The target was an Acinetobacter (S)-ureidoglycine aminohydrolase cupin domain-containing protein, or possibly one domain of it. Its site combined a short helix with neighbouring strands and loops, offering aromatic, aliphatic and charged side chains as well as exposed backbone.

Target sequence: MALTAIEKITELTSLDAWGYITNISGKLVDQTEDIEIFGKMTFGAPNDPISAGYFATKKGKYQLVYSFSEQAILLAGEITITDEVTGHCTTYKPGDFWVVEKGTSTIWQIKSEYFIKHYFAVV

The starting binder was an antibody Fv: VH: EVQLVESGGGLVQPGGSLRLSCAASGFDFSTKYYHWVRQAPGKGLEWVGWIAPLFHQTDYADSVKGRFTISADTSKNTAYLQMNSLRAEDTAVYYCARMAQEDDYWGQGTLVTVSS VL: DIQMTQSPSSLSASVGDRVTITCRASQDVARILAWYQQKPGKAPKLLIYSASSLQSGVPSRFSGSGSGTDFTLTISSLQPEDFATYYCQQQYDYPWTFGQGTKVEIK

This is the structural model for those sequences.
């Protein structure tokens, strides 16, 4: 058992390169160039039953369909997330939180040069 | 130096099984994506499948789904292609590769021959 | 699955000729398309990634263009070492798929 502090990371250089959004089955929206992604785990590994980590992308617009539920906080950047089924669209700034349920189809628009979130995920 | 080395190819009868290995060195294994590509004699390139070790994710070409399994052992910096229920049309040189964007690292290839 | 169709299947050309190879995707693949060169007995070599980006170490006579479903590889002045088979590959959606190949023969 352990207690681990989660650092407020605001620079991509603190994260590992994880490839591109299409590598994790994201779809590009209104653009043809792929989008770099970055991350670092703070608990567990991706797709473990429970896990937590930093996730970041550069500027762009993409669709993701969630295969897990997630609570997240925005650490850097400005983003808009749209729930494709309900049409609900919210702009988030650093310090804002959200929850996404497993199965939700979302459109992400990164308005800043990049964003960084910390998330906790349940598969 | 980035290096990928395939091994495990050989002659096998139809219906048999064979496991190929892709030993990786010179980079952080767990954050990269590994692809298997095959080429039958005199034919074009065919993507077989891939693994992202970090995400425990795989996918496969329709021609091999249900028969082939890709896995990775991060402690050995090695990706594997387990081939079951082999058919004559699986005869090919099998490459492992790092692909996508500017990544262009291939092994030398290993020949698998499926024949009576 | 996304099918990739190359044209022509083969061609013969002289040193110095401009060579154009086309690749058509059955669905939109954005710009997430690569061109590979393969010589007999060798692994493929990346020429162009992201439709038009030239790989480091590849001569500037190679260029790529296109977006969506229609893509082109051009060799502006064919050289003797360009005798090879060329493949496009979409890397946008799984399963990834290659075109059937274009064999370039030097007259």
């Amino acid at each position: 058992m352990a207690l681990t502090a989660i650092e407020k990371i605001t620079e991509l250089t603190s994260l590992d390169a994880w490839g591109y959004i299409t590598n994790i089955s994201g779809k590009l929206v209104d653009q043809t160039e792929d989008i770099e992604i970055f991350g670092k785990m703070t608990f567990g590994a991706p797709n473990d039953p429970i896990s937590a980590g930093y996730f970041a992308t550069k500027k762009g617009k993409y669709q993701l369909v969630y295969s897990f539920s997630e609570q997240a906080i925005l650490l850097a950047g400005e983003i808009t997330i749209t729930d494709e089924v309900t049409g609900h669209c919210t702009t988030y700034k650093p310090g804002d939180f959200w929850v996404v349920e497993k199965g939700t189809s979302t459109i992400w628009q990164i308005k800043s040069e990049y964003f960084i979130k910390h998330y906790f995920a349940v598969v | 130096e980035v290096q990928l080395v395939e091994s495990g190819g050989g002659l096998v009868q139809p219906g048999g099984s064979l496991r190929l290995s892709c030993a990786a060195s010179g980079f952080d294994f767990s954050t990269k994506y590994y692809h298997w590509v095959r080429q039958a004699p005199g034919k074009g390139l065919e993507w077989v499948g891939w693994i992202a070790p970090l995400f425990h994710q795989t996918d496969y070409a329709d021609s091999v789904k249900g028969r082939f399994t890709i896995s990775a052992d991060t402690s050995k910096n090695t990706a594997y292609l387990q081939m079951n229920s082999l058919r004559a049309e699986d005869t090919a040189v099998y490459y492992c590769a790092r692909m996508a964007q500017e990544d262009d690292y291939w092994g030398q290839g290993t020949l698998v021959t499926v024949s009576s | 699955d996304i099918q990739m169709t190359q044209s022509p299947s083969s061609l013969s050309a002289s040193v110095g000729d401009r060579v154009t190879i086309t690749c058509r995707a059955s669905q939109d693949v954005a710009r997430i398309l690569a061109w590979y060169q393969q010589k007999p007995g060798k692994a493929p070599k990346l020429l162009i990634y992201s439709a038009s980006s030239l790989q480091s170490g590849v001569p500037s006579r190679f260029s790529g263009s296109g977006s969506g479903t229609d893509f082109t590889l051009t060799i502006s002045s064919l050289q003797p070492e360009d005798f090879a088979t060329y493949y496009c590959q979409q890397q946008y959606d799984y399963p990834w798929t290659f075109g059937q190949g274009t064999k370039v023969e030097i007259k």

All structures and binding outcomes here were predicted by computer, and none was measured. Numbering runs sequentially along each chain, not by an antibody scheme.

At the start, heavy-chain Tyr33, Leu54 and Phe55 gathered around target Trp18, while heavy-chain Gln101 lay against target Tyr20. Light-chain residues 30 to 32 met the target loop from Thr32 to Asp34, light-chain Tyr92 rested on target Thr22 and Leu28, and light-chain Asp93 formed a salt bridge with target Lys27. Each variant was built from the best design so far, the incumbent, and compared with it.

On this prediction, light-chain Tyr92Trp would make binding far weaker. The tyrosine had lain against target Thr22 and Leu28, whereas tryptophan kept only Leu28. Light-chain Ile32 also lost its contacts with target Leu28 and Asp34, suggesting that the larger ring disturbed the neighbouring fit.

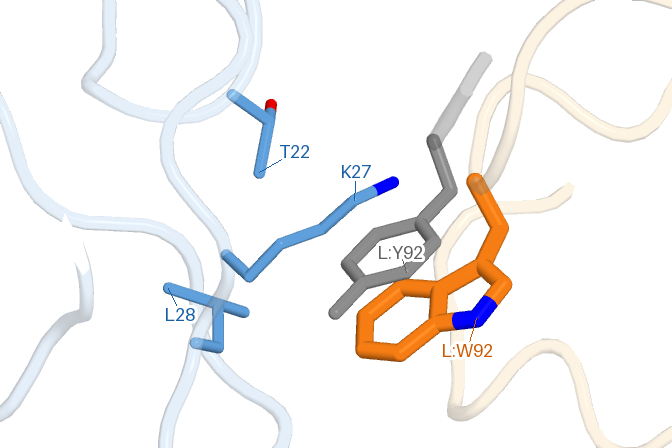
Light-chain Tyr92Trp beside target Thr22, Lys27 and Leu28, with the old side chain in gray, the new one in orange and target residues in blue. Here and below, any dashes link polar atoms that lie close in one sampled model; only those that persist from model to model count as bonds in the text.

The light-chain Arg31Lys variant was predicted to bind more strongly than the incumbent, and replaced it. Both residues leaned on target Thr32, shared a backbone-to-backbone hydrogen bond with it, and formed a salt bridge to target Glu33. Lysine preserved the positive charge that suits this acidic loop, but these unchanged contacts did not explain its advantage.

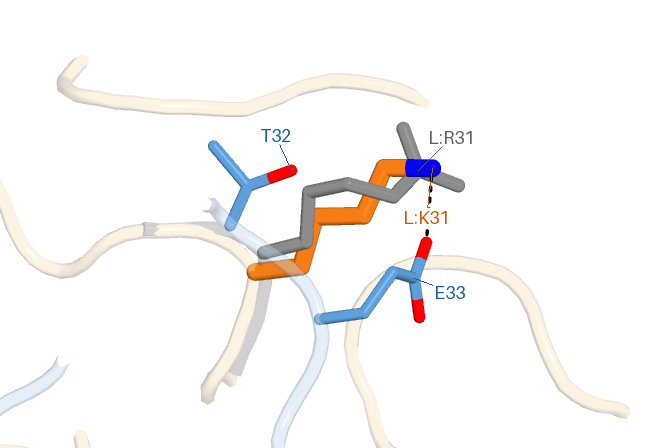
Light-chain Arg31Lys with target Thr32 and Glu33.

The variant combining light-chain Ile32Val and Tyr92Leu lost a great deal of predicted affinity. The isoleucine had contacted target Leu28 and Asp34. In the incumbent, the tyrosine had covered target Thr22, Lys27 and Leu28 and hydrogen-bonded to the Leu28 backbone. Both replacements merely grazed Thr22, and light-chain Lys31 lost its packing against target Thr32. Shrinking both side chains probably left this patch underfilled, which a new contact between heavy-chain Trp50 and target Asn23 did not offset.

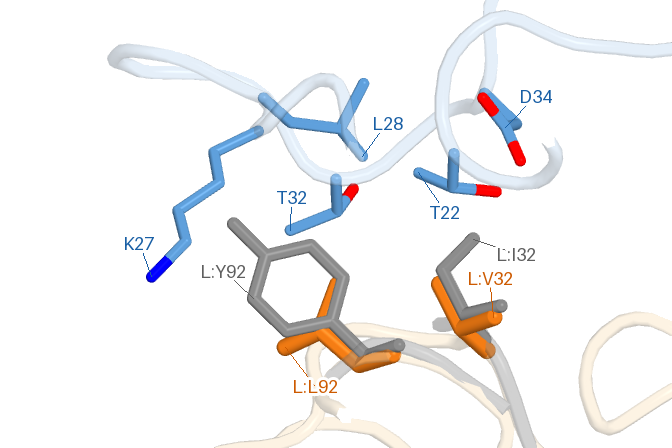
Light-chain Ile32Val and Tyr92Leu with target Thr22, Lys27, Leu28, Thr32 and Asp34.

For heavy-chain Ala52Ser, the computed result was a neutral change. Neither residue made a lasting contact with the target, so the added hydroxyl apparently had no partner there. The swap was not kept.

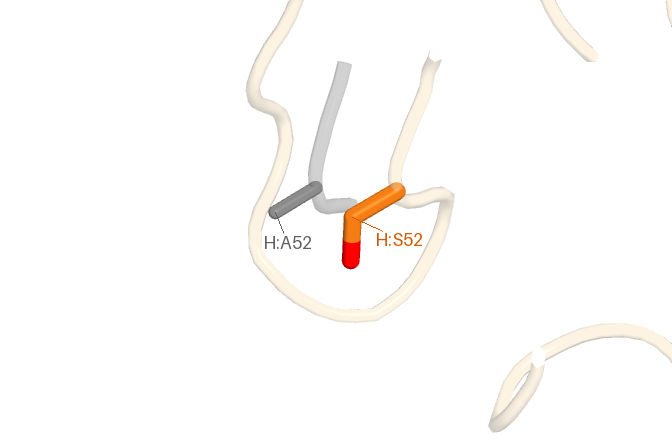
Heavy-chain Ala52Ser, with no target residue near enough to draw.

Introducing heavy-chain Gln101Lys lowered the binder's predicted affinity. Glutamine had rested on target Tyr20 and hydrogen-bonded to target Asn23 and Asp34. Lysine kept only the Tyr20 contact and formed no salt bridge with Asp34, so the likely cost was giving up hydrogen bonds for an unpaired charge.

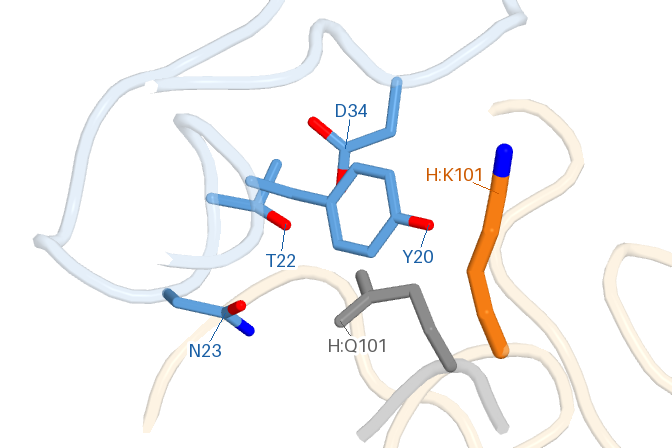
Heavy-chain Gln101Lys among target Tyr20, Thr22, Asn23 and Asp34.

As modelled, light-chain Tyr92Gln would weaken binding. Glutamine only brushed target Thr22, Gly26, Lys27 and Leu28, without the tyrosine's close packing or its bond to the Leu28 backbone. Heavy-chain Trp50 gained contact with target Ile24, and heavy-chain Phe55 a backbone hydrogen bond to target Ser67, yet a flexible amide seemed a poor substitute for the phenol ring.

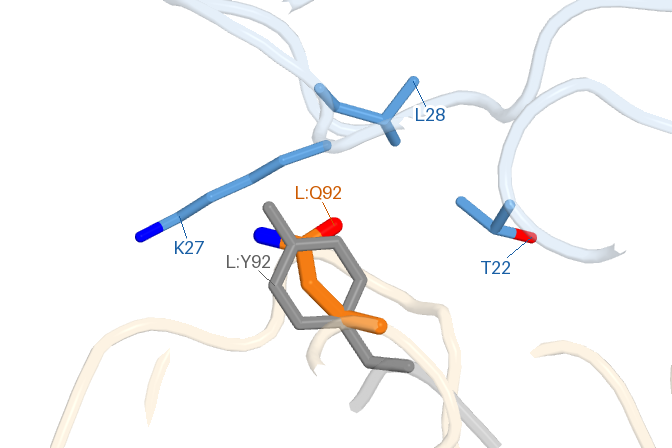
Light-chain Tyr92Gln with target Thr22, Lys27 and Leu28.

With heavy-chain Thr58Lys and light-chain Ile32Val together, the binder was predicted to bind more strongly than the incumbent, and both swaps were carried forward. Heavy-chain position 58 had no stable target contact before or after. The valine only skimmed target Thr22, Leu28 and Asp34, where isoleucine had fitted against the latter two, and light-chain Tyr92 slipped off target Lys27. However, heavy-chain Gln57 now met target Ile24, and heavy-chain Phe55 made a backbone hydrogen bond to target Ser67. The benefit may have come from that heavy-chain loop settling differently, though neither swap was tested alone.

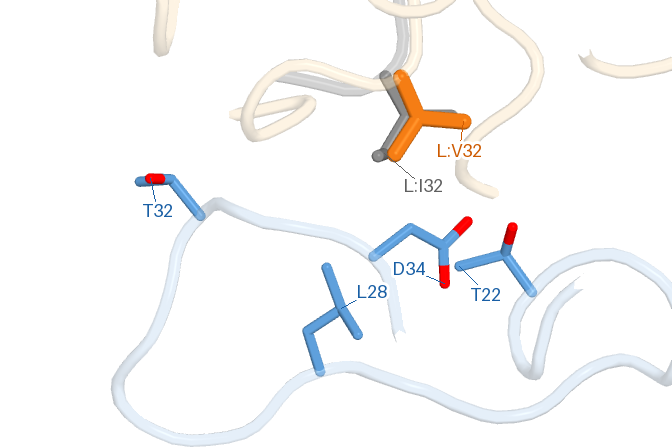
Light-chain Ile32Val with target Thr22, Leu28, Thr32 and Asp34.

The variant carrying heavy-chain Tyr33Ser and light-chain Tyr92Ile suffered a large loss of predicted affinity and could not be placed reliably on the target. The heavy-chain tyrosine had hydrogen-bonded to the backbone of target Trp18 and lain against target Asn23 and Ile24, while the light-chain tyrosine had rested on target Leu28. Removing both rings plausibly took an anchor from each chain, but their shares could not be separated.

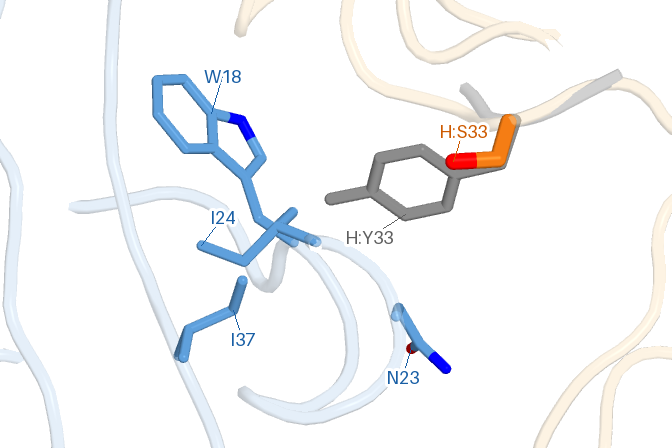
Heavy-chain Tyr33Ser with target Trp18, Asn23, Ile24 and Ile37.

Heavy-chain Met99Gln came out as a predicted improvement and became part of the incumbent. Methionine had made no persistent target contact, and glutamine only lightly touched target Asn23. Around it, heavy-chain Glu102 gained packing and a hydrogen bond with target Tyr20, and light-chain Tyr92 recovered target Lys27, although heavy-chain Gln101 lost its bond to Asn23. The effect was probably indirect, through the arrangement of the loop facing Tyr20.

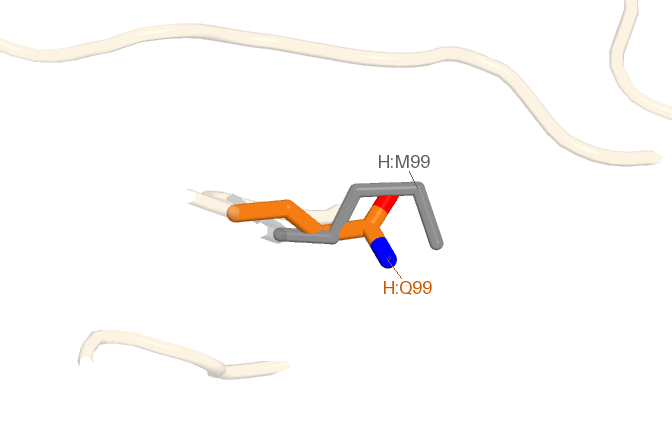
Heavy-chain Met99Gln, with no target residue close enough to be shown.

Introducing heavy-chain Phe55Gly sharply lowered predicted affinity and left no trustworthy bound arrangement. The phenylalanine had nestled against Trp18, Ile24 and Phe55 of the target, alongside its backbone hydrogen bond to target Ser67. Glycine has no side chain to fill that hydrophobic patch, and its flexibility may also have loosened the loop.

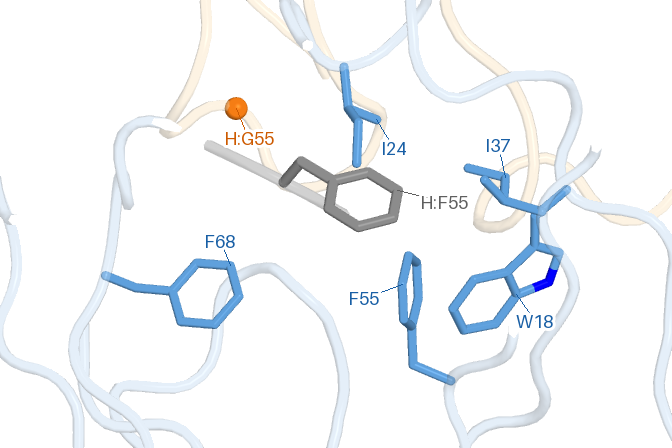
Heavy-chain Phe55Gly laid onto the earlier design's pose, with target Trp18, Ile24, Ile37, Phe55 and Phe68.

By the calculation, heavy-chain Pro53Val would leave binding about the same, so the incumbent stood. Proline had grazed target Pro46, and valine grazed both Pro46 and Asn47. Exchanging small nonpolar residues at this fringe seemed to matter little.

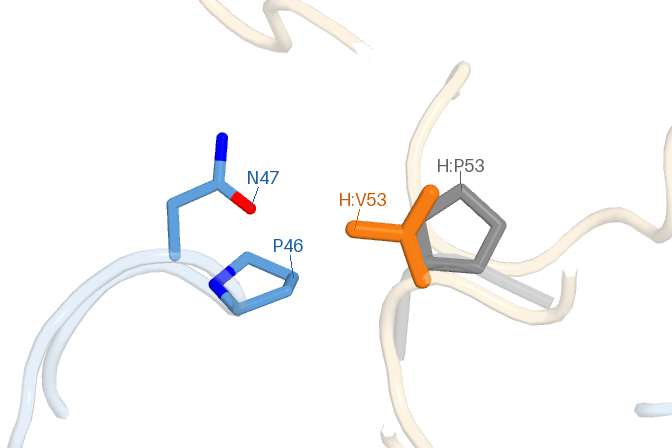
Heavy-chain Pro53Val near target Pro46 and Asn47.

Heavy-chain Glu102Trp and light-chain Lys31Asn were evaluated together, giving weaker predicted binding than the incumbent. Tryptophan lay on target Ala17, giving up the glutamate's packing and hydrogen bond with target Tyr20. Asparagine kept the backbone bond to target Thr32 and bonded to the backbone of target Asp34, but touched target Glu33 without a salt bridge. Heavy-chain Tyr33 and light-chain Tyr92 also lost some packing, while heavy-chain Thr74 reached target Asn47. Either lost polar pairing could have contributed.

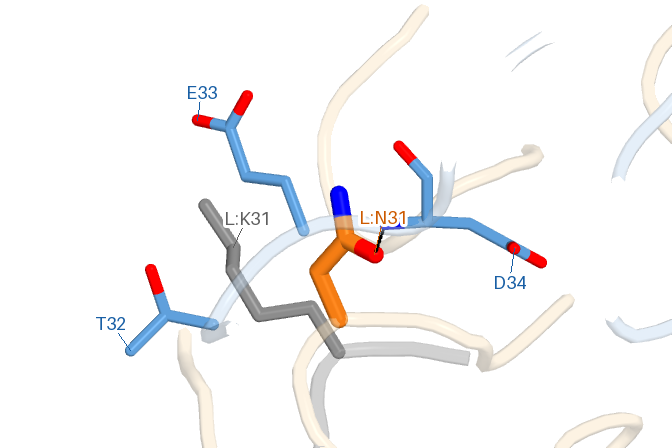
Light-chain Lys31Asn with target Thr32, Glu33 and Asp34.

The variant with heavy-chain Lys32Thr and light-chain Val32Leu lost predicted affinity. Threonine gave up a faint contact with target Ala17, while leucine added target Thr22 and Leu28 to the valine's contact with target Asp34. Heavy-chain Pro53 and His56 gained hydrogen bonds to the backbone of target Asn47 and Asp48, respectively. Against that, heavy-chain His56 lost packing with target Pro46, heavy-chain Glu102 with target Tyr20, and light-chain Tyr92 with target Thr22. The new contacts may have displaced better ones, but the cause remained unclear.

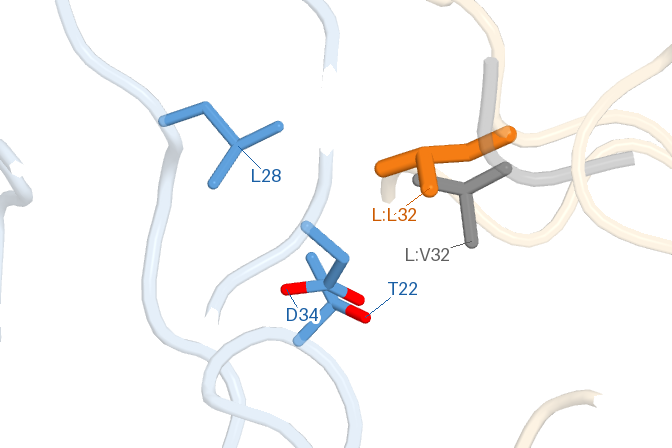
Light-chain Val32Leu with target Thr22, Leu28 and Asp34.

For light-chain Gln91Ile, the prediction was a setback. Both side chains made only glancing contact with target Thr22, so the local contacts did not explain it. Heavy-chain Tyr33 lost its packing against target Trp18, hinting at a shift passed between the antibody chains.

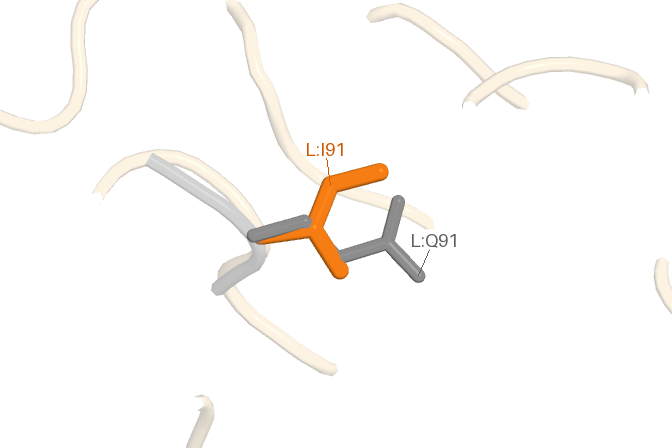
Light-chain Gln91Ile, with no target residue within drawing range.

Introducing heavy-chain Leu54Ala and Gln101Lys together kept predicted affinity about level, and neither was retained. Alanine surrendered the leucine's contacts with target Trp18 and Met41 and just brushed target Pro46. Lysine stayed on target Tyr20 and this time formed a salt bridge with target Asp34 and a hydrogen bond to target Thr22. Light-chain Val32 lost contact with Asp34, and light-chain Tyr92 its bond to the target Leu28 backbone. Gains and losses may have cancelled, with the lysine's value depending on its surroundings.

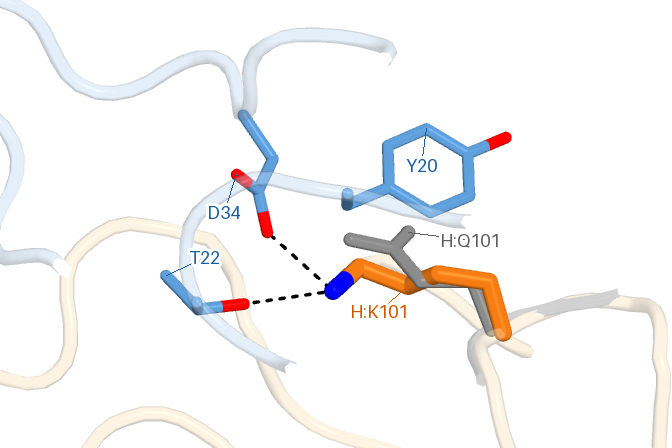
Heavy-chain Gln101Lys with target Tyr20, Thr22 and Asp34.

On this prediction, heavy-chain Gln101Gly would make little difference to binding, and it was not adopted. Glycine scarcely reached target Tyr20 and lacked the glutamine's hydrogen bond to target Asp34, while light-chain Tyr92 lost contact with target Lys27. The contacts did not explain this tolerance. It suggested that the earlier lysine penalty reflected an unpaired charge or a different background more than missing hydrogen bonds alone.

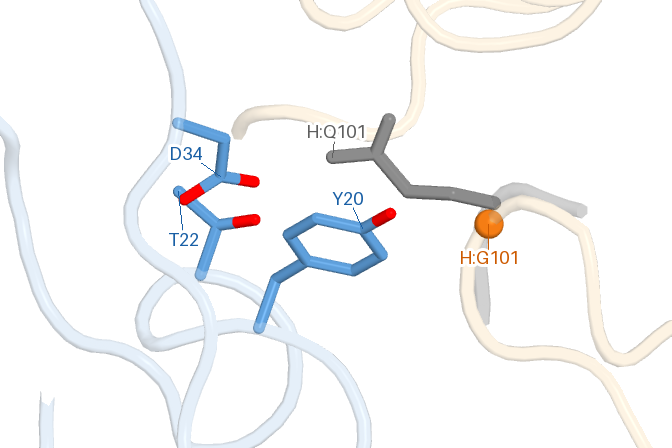
Heavy-chain Gln101Gly with target Tyr20, Thr22 and Asp34.

The best design overall carried light-chain Arg31Lys and Ile32Val with heavy-chain Thr58Lys and Met99Gln. It was predicted to bind far better than the starting design, and its interface was modelled with confidence.

Final sequence: VH: EVQLVESGGGLVQPGGSLRLSCAASGFDFSTKYYHWVRQAPGKGLEWVGWIAPLFHQKDYADSVKGRFTISADTSKNTAYLQMNSLRAEDTAVYYCARQAQEDDYWGQGTLVTVSS VL: DIQMTQSPSSLSASVGDRVTITCRASQDVAKVLAWYQQKPGKAPKLLIYSASSLQSGVPSRFSGSGSGTDFTLTISSLQPEDFATYYCQQQYDYPWTFGQGTKVEIK

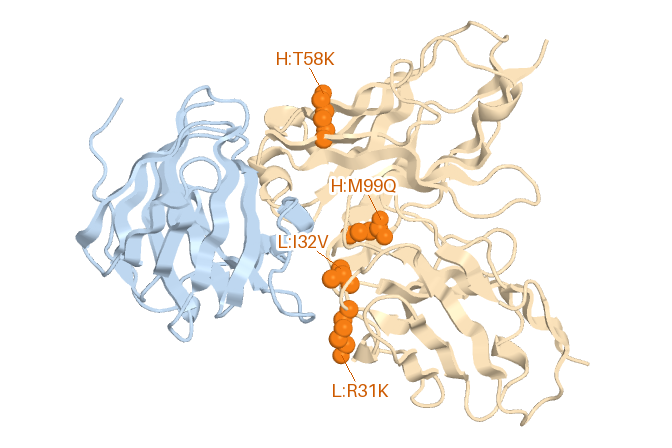
The whole final complex, with the target in pale blue, the binder in pale orange and side chains that differ from the start as orange spheres.

The predictions favored aromatic anchors on both chains. Heavy-chain Phe55 filled the hydrophobic patch around target Trp18 and Ile24. Heavy-chain Tyr33 added a ring and a hydrogen bond to the target backbone there, although it was never changed alone. Light-chain position 92 favored tyrosine over target Thr22, Lys27 and Leu28: tryptophan and glutamine each fared worse, as did the paired swaps containing leucine or isoleucine.

Around those anchors, the favored design matched the target's polar groups. Light-chain position 31 faced target Glu33, with lysine preferred to arginine, and the unvaried light-chain Asp93 paired with target Lys27. Heavy-chain Glu102 engaged target Tyr20 once heavy-chain position 99 held glutamine. Heavy-chain Lys58 and light-chain Val32 were supported only as a pair. Heavy-chain positions 52, 53 and 101 tolerated serine, valine and glycine, respectively, without gain.

The predictions argued against removing or enlarging the anchor rings, putting isoleucine at light-chain position 91, or adding an interface charge that found no partner. They favored keeping the anchors and adjusting the residues around them, where a swap could help while making little contact of its own.